# Design review: a nanobody against Otu1

The target is the putative ubiquitin thioesterase Otu1 from Schizosaccharomyces pombe.

Target sequence: MSSLRLRLKYENQSAVETVEANATVGSFLDLVAAKFSLPRNSIALKFGFPPQDIPLVNSDVPLSTLVSSGQQILVLKNAATSFSTNEPAKPPIPNAATKPTFPPQTEISNPPAVSHQSKNTSQDPPYVSTPIGDIALRVMPDDNSCLFRALSKPLGFSPYELREIVANQVLSNPDIYSTAILGKPSIEYASWIRKETSWGGYIELSILSSHFGVEICSVDVKTGRVDSYNPQPATGQRTYIVYSGIHYDLAALAAVLWDTDVDVVLFDASDVTITPYVQQLASLLKNMHYYTDTASFSIRCTICGTGLVGEKDATAHALATGHTQFGEY

Starting nanobody, numbered sequentially along the chain: DVQLVESGGGLVQPGGSLRLSCAASGFTFSSYDVGWFRQAPGKEREFIGAISYVGSFTYYADSVKGRFTISRDNSKNTLYLQMNSLRPEDTAVYYCAKDRRYSYETRSPHAYDYWGQGTLVTVSS

A model of the two together, with the target as the first chain:
Amino acid sequence: MSSLRLRLKYENQSAVETVEANATVGSFLDLVAAKFSLPRNSIALKFGFPPQDIPLVNSDVPLSTLVSSGQQILVLKNAATSFSTNEPAKPPIPNAATKPTFPPQTEISNPPAVSHQSKNTSQDPPYVSTPIGDIALRVMPDDNSCLFRALSKPLGFSPYELREIVANQVLSNPDIYSTAILGKPSIEYASWIRKETSWGGYIELSILSSHFGVEICSVDVKTGRVDSYNPQPATGQRTYIVYSGIHYDLAALAAVLWDTDVDVVLFDASDVTITPYVQQLASLLKNMHYYTDTASFSIRCTICGTGLVGEKDATAHALATGHTQFGEY
Amino acid sequence: DVQLVESGGGLVQPGGSLRLSCAASGFTFSSYDVGWFRQAPGKEREFIGAISYVGSFTYYADSVKGRFTISRDNSKNTLYLQMNSLRPEDTAVYYCAKDRRYSYETRSPHAYDYWGQGTLVTVSS
Repeated sequence: MSSLRLRLKYENQSAVETVEANATVGSFLDLVAAKFSLPRNSIALKFGFPPQDIPLVNSDVPLSTLVSSGQQILVLKNAATSFSTNEPAKPPIPNAATKPTFPPQTEISNPPAVSHQSKNTSQDPPYVSTPIGDIALRVMPDDNSCLFRALSKPLGFSPYELREIVANQVLSNPDIYSTAILGKPSIEYASWIRKETSWGGYIELSILSSHFGVEICSVDVKTGRVDSYNPQPATGQRTYIVYSGIHYDLAALAAVLWDTDVDVVLFDASDVTITPYVQQLASLLKNMHYYTDTASFSIRCTICGTGLVGEKDATAHALATGHTQFGEY
Repeated sequence: DVQLVESGGGLVQPGGSLRLSCAASGFTFSSYDVGWFRQAPGKEREFIGAISYVGSFTYYADSVKGRFTISRDNSKNTLYLQMNSLRPEDTAVYYCAKDRRYSYETRSPHAYDYWGQGTLVTVSS
């Protein structure tokens, strides 16, 4: 692993850059500034899924300690790059270009506020203010269980348990879950979905919705489209997940932005006002480029998941990592 | 009865390495995410890292990323923490913990329902 291959995205521009594994945050920032013709001090960098700030104050830190090869680096211009929100004592600029966050996130609130600092989060989640409160994004770990993790709190079961439920439903209903529907025999599909490396999708959403009687609404960040998975019979409850291209997160009504224990994650299915609020959140996320643009990747490494563009990139990846197994993206 | 027992703590010089182990019993270890936390005197427990129930995915606090490595051996019901490039700031009691049921909130202590007794790591010259 002698290099990092990163997709840089600035507004409508994108570029794939290869940097030395020992490149520092500072040297990378210089490269980005030159690439997009931006003043160095106007740049904010975000990485990962969801996008998290790359700390720019410690310019000597090796970039490889913060990001992994194949990740998208979102480049943002200055309008509000300021310090990370984990430093709320710095006065925020009320007229910042981003939407206002919840009223000031001061560390001086009360002694119980100490516990939210132990959650290892440096800033508020994305959210929109609505007449009923803040609709916030609750971000799932960047792994292949993100669909099941997003549904764990609303449905009340672990990702392991949710995968077992899906597998059992597939095995119990082979006439419904045929090879034509699944793309493989039901026994093989059940074994496959039990693996924590297997991604869930619409089949799993449909099964879980019907099993629990909960409508599941998937709101697409890029398009704002709502795909509803409607149970039969229905309990009259609905939950919302947010789809960003290869990742699922949970939308929640957050009484406390940094405390997920008091989230409302199940809504009355007859309440027509909630879906538009989640679509507002999706629109905010789209403007923050909170999605993976897979259109430019033609292949991926099946060992580490890195997205690659063509045979030249695959060869460079193999030389850098020793990984030689590739599939269509 | 759920038990988590940490071992491997001790005194180490700055820049040194140490490997912690956590022996788990009383539950199906391979069905739960597990994590490491630490607590310095007078401070709250701090998230160090977590590992998914099969071990395919790992998560780290920024303060230890690149220096610490979490692993598990489900055949031995054991969780490990390899700590490299240790600093005086790493001095703490280290705890292993079992995730309650919801895996997405891996960084908060309250997401974990069972804890070990802890093992002390002291980093000083």

All structures and outcomes here come from computation, and none has been measured in the laboratory.

## Round 1: Asp33Glu/Arg107Gln

Asp33Glu/Arg107Gln leaves predicted binding about the same as in the starting design. In CDR1, Asp33 forms a salt bridge with Arg149 on a target helix. The longer glutamate keeps that bridge but also sits near the target's Asp143, where like charges may offset any benefit of its reach. In CDR3, Arg107 only grazes the target's Asn120, and glutamine finds no lasting partner. Neither substitution is carried forward.

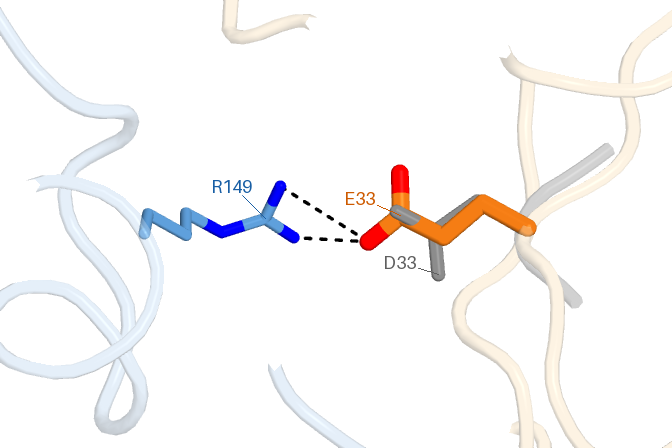
Asp33Glu is shown beside the target's Arg149, with the old side chain in gray, the new one in orange and the target in blue. The close-ups each come from a single predicted structure, whose polar contacts are dashed; the text follows the consensus of the predictions, so the two can differ.

## Round 2: Val54Arg/Phe57His

With Val54Arg/Phe57His, the nanobody is predicted to bind far worse than the starting design. Both positions lie in CDR2. Val54 rests against the target's Glu196 and hydrogen bonds to it through the backbone, while Phe57 covers the target loop residues Asp143, Asn144 and Glu196. The variant cannot be placed reliably on the target, so its contacts do not reveal which substitution is responsible. The starting design stays.

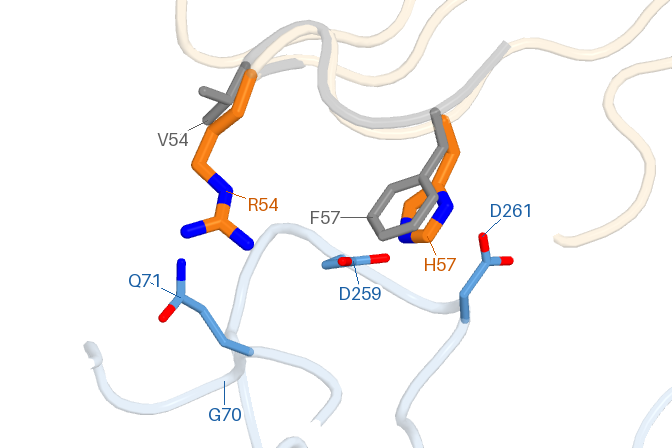
Val54Arg/Phe57His is shown with the old binder laid onto the new pose, near target residues Gly70, Gln71, Asp259 and Asp261.

## Round 3: Phe57Tyr/Tyr102Thr

The Phe57Tyr/Tyr102Thr variant is predicted to bind better than the starting design. Tyr57 preserves the ring's contacts with the target's Asp143, Asn144 and Glu196 and extends them to Thr197. A ring tipped with a hydroxyl plausibly suits these polar loops better than a purely hydrophobic one. In CDR3, the smaller Thr102 still touches the target's Ser152 and Gly156 but gives up Lys153. The gain cannot be assigned to either substitution alone, and both enter the best design so far.

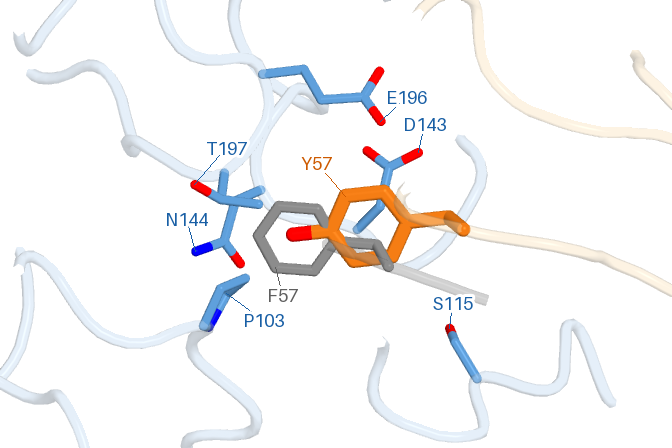
Phe57Tyr is shown with target residues including Asp143, Asn144, Glu196 and Thr197.

## Round 4: Ser31Gln/Ser56His

Ser31Gln/Ser56His gives a design predicted to bind far worse than the best design so far. Ser31 in CDR1 lies against the target's Tyr160. Ser56 in CDR2 fits closely against the target's Glu196, hydrogen bonding through both backbone and side chain. A bulky histidine may be unable to reproduce that fit, but the variant has no dependable binding pose in which to check this, and position 31 changes too. The pair is dropped.

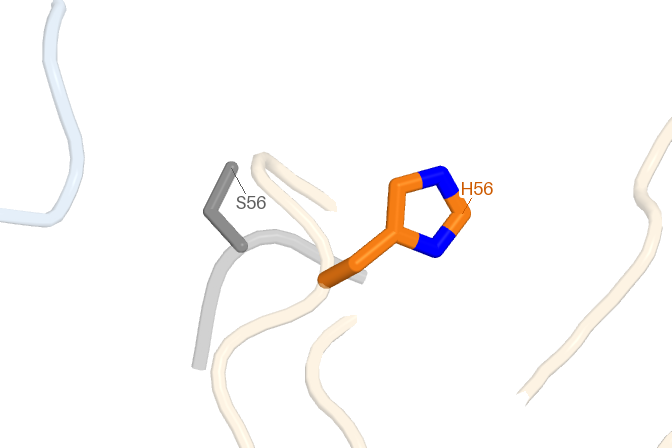
Ser56His is shown with the old binder laid onto the new pose and no target residues drawn.

## Round 5: Ser31Phe/Gly55Trp

After Ser31Phe/Gly55Trp, predicted binding is much worse. In the best design so far, Ser31 meets the target's Tyr160 and the backbone of Gly55 hydrogen bonds to the target's Glu196. Glycine permits tight turns that other residues resist, so tryptophan could distort this part of CDR2. That remains an inference, since the variant's placement is uncertain and the substitutions arrive together. Neither is kept.

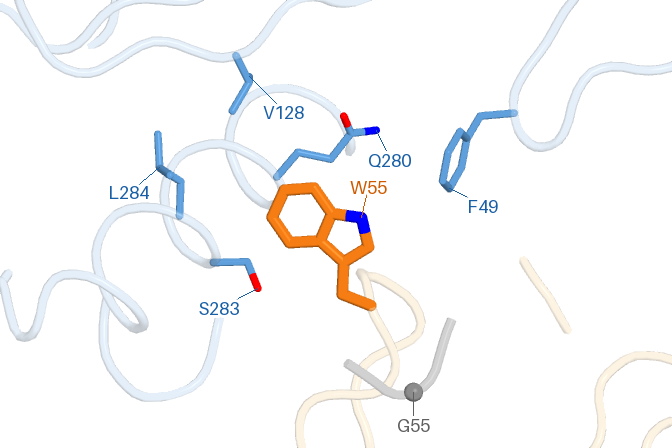
Gly55Trp is shown with the old binder laid onto the new pose, near target residues Phe49, Val128, Gln280, Ser283 and Leu284.

## Round 6: Tyr104Phe

Tyr104Phe alone is predicted to make binding far worse. Tyr104 in CDR3 nestles among the target's Arg138, Met140, Lys153, Leu250 and Thr260 and hydrogen bonds to Asp263. Phenylalanine retains the ring without its hydroxyl, and the model no longer settles on a trustworthy complex. A wholly nonpolar side chain may be a poor match for this partly charged site, although there are no reliable new contacts to confirm it. Tyr104 stays.

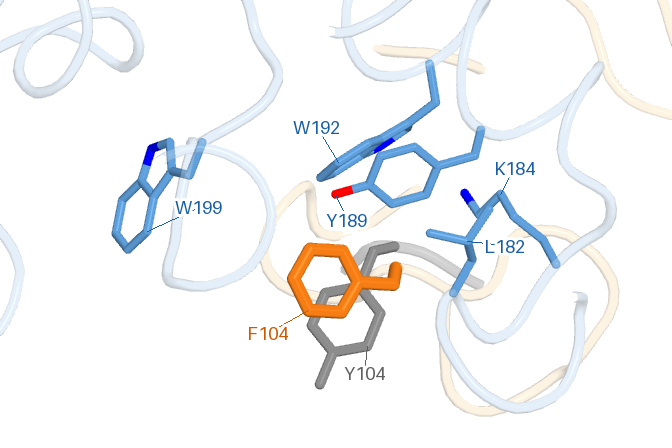
Tyr104Phe is shown with the old binder laid onto the new pose, near target residues Leu182, Lys184, Tyr189, Trp192 and Trp199.

## Round 7: Asp33Trp/Tyr53Phe

The nanobody carrying Asp33Trp/Tyr53Phe is predicted to bind much worse than the best design so far. Tryptophan removes the charge that pairs Asp33 with the target's Arg149. In CDR2, Tyr53 leans on the target's Tyr160 and Glu196 and hydrogen bonds to Arg163, and phenylalanine lacks the hydroxyl for such a bond. Either loss, or the added bulk, could explain why no convincing pose emerges. Both substitutions are set aside.

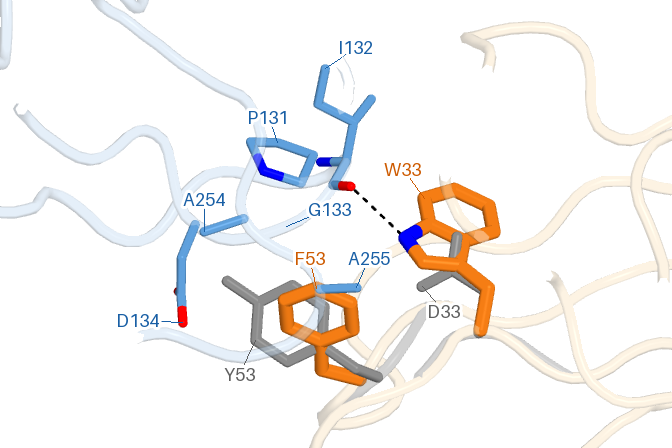
Asp33Trp/Tyr53Phe is shown with the old binder laid onto the new pose, near target residues Pro131 to Asp134, Ala254 and Ala255.

## Round 8: Ser31His/Thr106Trp

With Ser31His/Thr106Trp, the design is predicted to bind better. His31 keeps the contact that serine makes with the target's Tyr160 and adds a hydrogen bond to it, as a ring with polar nitrogens can. In CDR3, Trp106 takes over threonine's contact with the target's Pro141, and aromatic faces often sit well against proline. Either substitution could contribute, and the pair becomes part of the best design so far.

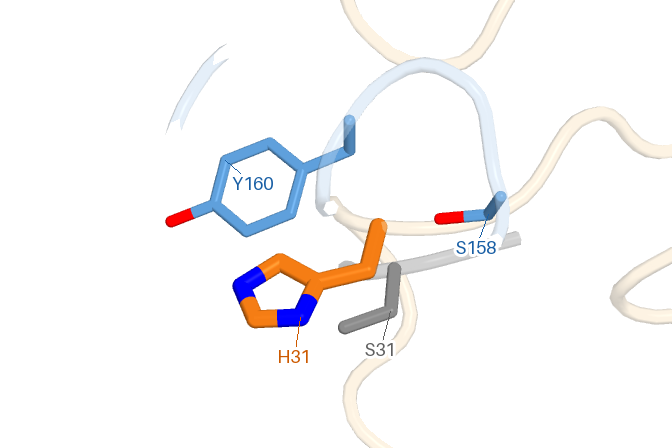
Ser31His is shown with the target's Ser158 and Tyr160.

## Round 9: His31Leu

His31Leu makes predicted binding far worse. Leucine offers neither the flat ring nor the hydrogen bond that histidine presents to the target's Tyr160, and the variant has no well-defined position on the target. Because serine supports a complex without that bond, its loss is probably only part of the explanation, and the branched, hydrophobic side chain may itself fit poorly. His31 is retained.

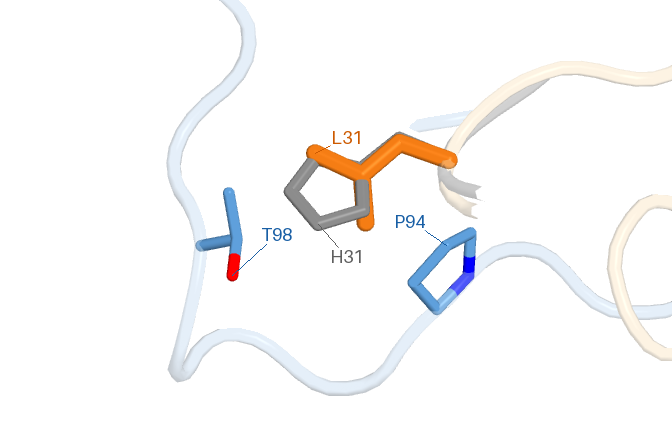
His31Leu is shown with the old binder laid onto the new pose, near the target's Pro94 and Thr98.

## Round 10: Val54Gly

The Val54Gly variant is predicted to bind better than the best design so far. Glycine gives up valine's side-chain contact with the target's Glu196 but preserves the backbone hydrogen bond. Elsewhere, the backbone of the binder's Arg101 gains a hydrogen bond to the target's Ser152. The backbone seems to be what matters at position 54, and glycine may let CDR2 curve around Glu196 with less strain. Val54Gly is carried forward.

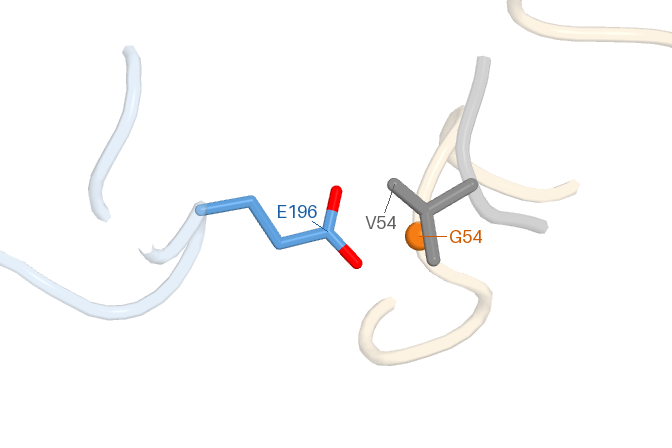
Val54Gly is shown beside the target's Glu196.

## Round 11: Tyr104Thr

Tyr104Thr leaves predicted binding essentially unchanged. Threonine still touches the target's Met140 and Lys153 but loses Arg138, Leu250, Thr260 and the hydrogen bond to Asp263. The binder's Glu105 also lets go of the target's Thr260, while its framework residue Asp62 picks up contacts with the target's Thr106 and Glu107, which may compensate.

The bond to Asp263 therefore appears dispensable, so its loss cannot alone account for Tyr104Phe. The contacts do not fully explain why threonine is tolerated and phenylalanine is not. The best design so far keeps Tyr104.

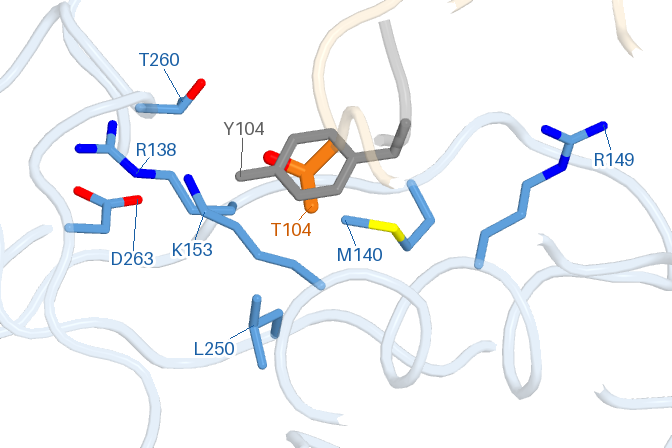
Tyr104Thr is shown among target residues Arg138, Met140, Arg149, Lys153, Leu250, Thr260 and Asp263.

## Round 12: Arg101Ala

With Arg101Ala, the nanobody is predicted to bind about as well as before. Arg101 in CDR3 forms a salt bridge with the target's Glu161, lies along Phe157 and Ser158, and hydrogen bonds through its backbone to Ser152. Alanine keeps only the contact with Ser158. The arginine's interactions apparently bring little net benefit, perhaps because ordering and desolvating a long, charged side chain is costly. The substitution is not adopted.

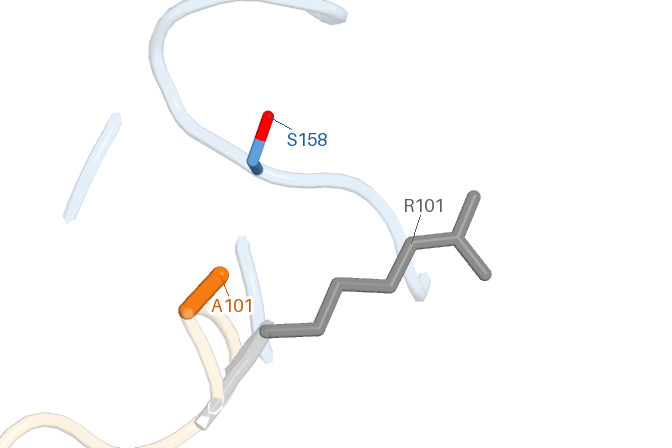
Arg101Ala is shown with the old binder laid onto the new pose, beside the target's Ser158.

## Round 13: Arg101Gly

Arg101Gly yields a design predicted to bind slightly better. The salt bridge to the target's Glu161 and the hydrogen bond to Ser152 disappear, and glycine merely brushes Ser152, Phe157, Ser158 and Pro159. The binder's Glu105 also loses its hydrogen bond to the target's Thr260. These contacts do not explain the small gain, though extra backbone freedom would fit with alanine making no difference. Gly101 joins the best design so far.

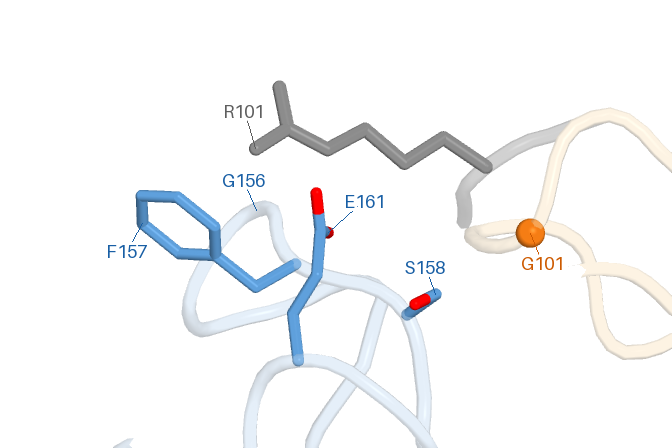
Arg101Gly is shown with target residues Gly156, Phe157, Ser158 and Glu161.

## Round 14: Ser52Lys/Tyr53Phe

For Ser52Lys/Tyr53Phe, the prediction is far worse binding. Ser52 in CDR2 hydrogen bonds to the target's Glu196. Lysine trades that bond for a salt bridge with the target's Asp143, which brings its positive charge close to Arg149. Phe53 still rests against the target's Tyr160 and Glu196 but loses the hydrogen bond to Arg163, and the binder's Tyr57 no longer lies against the target's Asn144.

New CDR3 interactions, including a salt bridge from Asp99 to the target's Arg149, do not rescue the design. Repulsion and lost hydrogen bonds are both plausible causes, and neither substitution is isolated. Both are rejected.

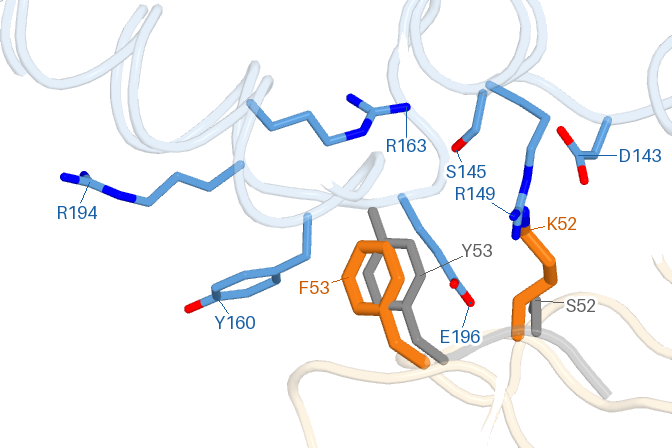
Ser52Lys/Tyr53Phe is shown with target residues including Asp143, Arg149, Tyr160, Arg163 and Glu196.

## Round 15: His31Phe

The His31Phe variant is predicted to bind worse than the best design so far. Phenylalanine stays against the target's Tyr160 but cannot hydrogen bond to it. The binder's Tyr59 also loses its packing against the target's Asp143, while Glu105 in CDR3 regains its bond to the target's Thr260. The penalty is milder than with leucine, suggesting that a flat ring fits here and that histidine's polarity adds to the fit. His31 stays.

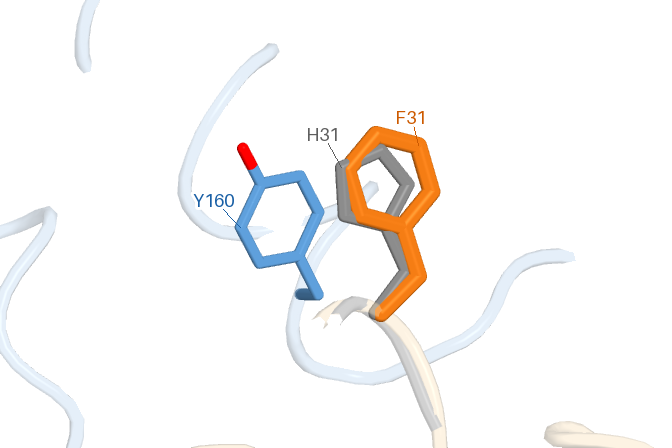
His31Phe is shown beside the target's Tyr160.

## The resulting design

The best design overall comes from round 13 and carries Ser31His/Val54Gly/Phe57Tyr/Arg101Gly/Tyr102Thr/Thr106Trp. It is predicted to bind far better than the starting nanobody, and its interface is modelled with confidence.

Final sequence: DVQLVESGGGLVQPGGSLRLSCAASGFTFSHYDVGWFRQAPGKEREFIGAISYGGSYTYYADSVKGRFTISRDNSKNTLYLQMNSLRPEDTAVYYCAKDRGTSYEWRSPHAYDYWGQGTLVTVSS

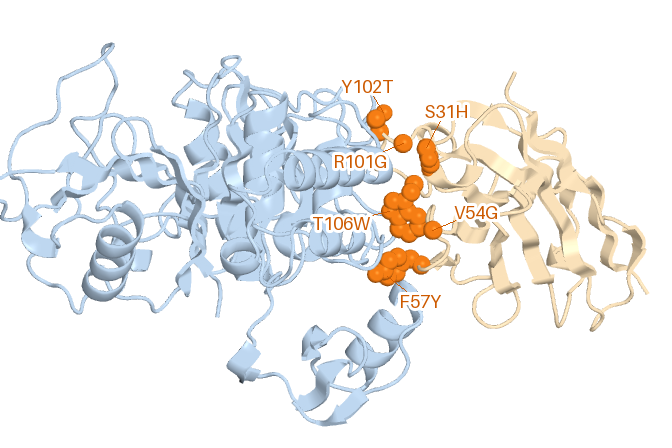
The whole final complex is shown with the target in pale blue, the binder in pale orange and the side chains that differ from the start as orange spheres.

## What Otu1 wants from a binder

The predictions favor a CDR2 that wraps the target's Glu196 with small residues: serines at 52 and 56 for side-chain hydrogen bonds, and glycines at 54 and 55 bonding through the backbone. Tyrosines suit the surrounding polar surface, with Tyr53 reaching the target's Tyr160 and Arg163, Tyr57 its Asn144 and Thr197, and the unvaried Tyr59 its Pro141 and Asp143. In CDR1, the favored residues are histidine at 31, against the target's Tyr160, and an acidic side chain at 33, opposite its Arg149.

CDR3 appears more permissive. Position 101 needs no side chain, and position 104 accepts tyrosine or threonine. Thr102 and Trp106 belong to the best design, though each is tested only alongside another substitution.

The clearest things to avoid are leucine or phenylalanine at 31 and phenylalanine at 104, each predicted to weaken binding on its own. Large side chains at 52 and 54 to 56, tryptophan at 33 and phenylalanine at 53 also look unfavorable, with the caution that this evidence comes entirely from paired substitutions.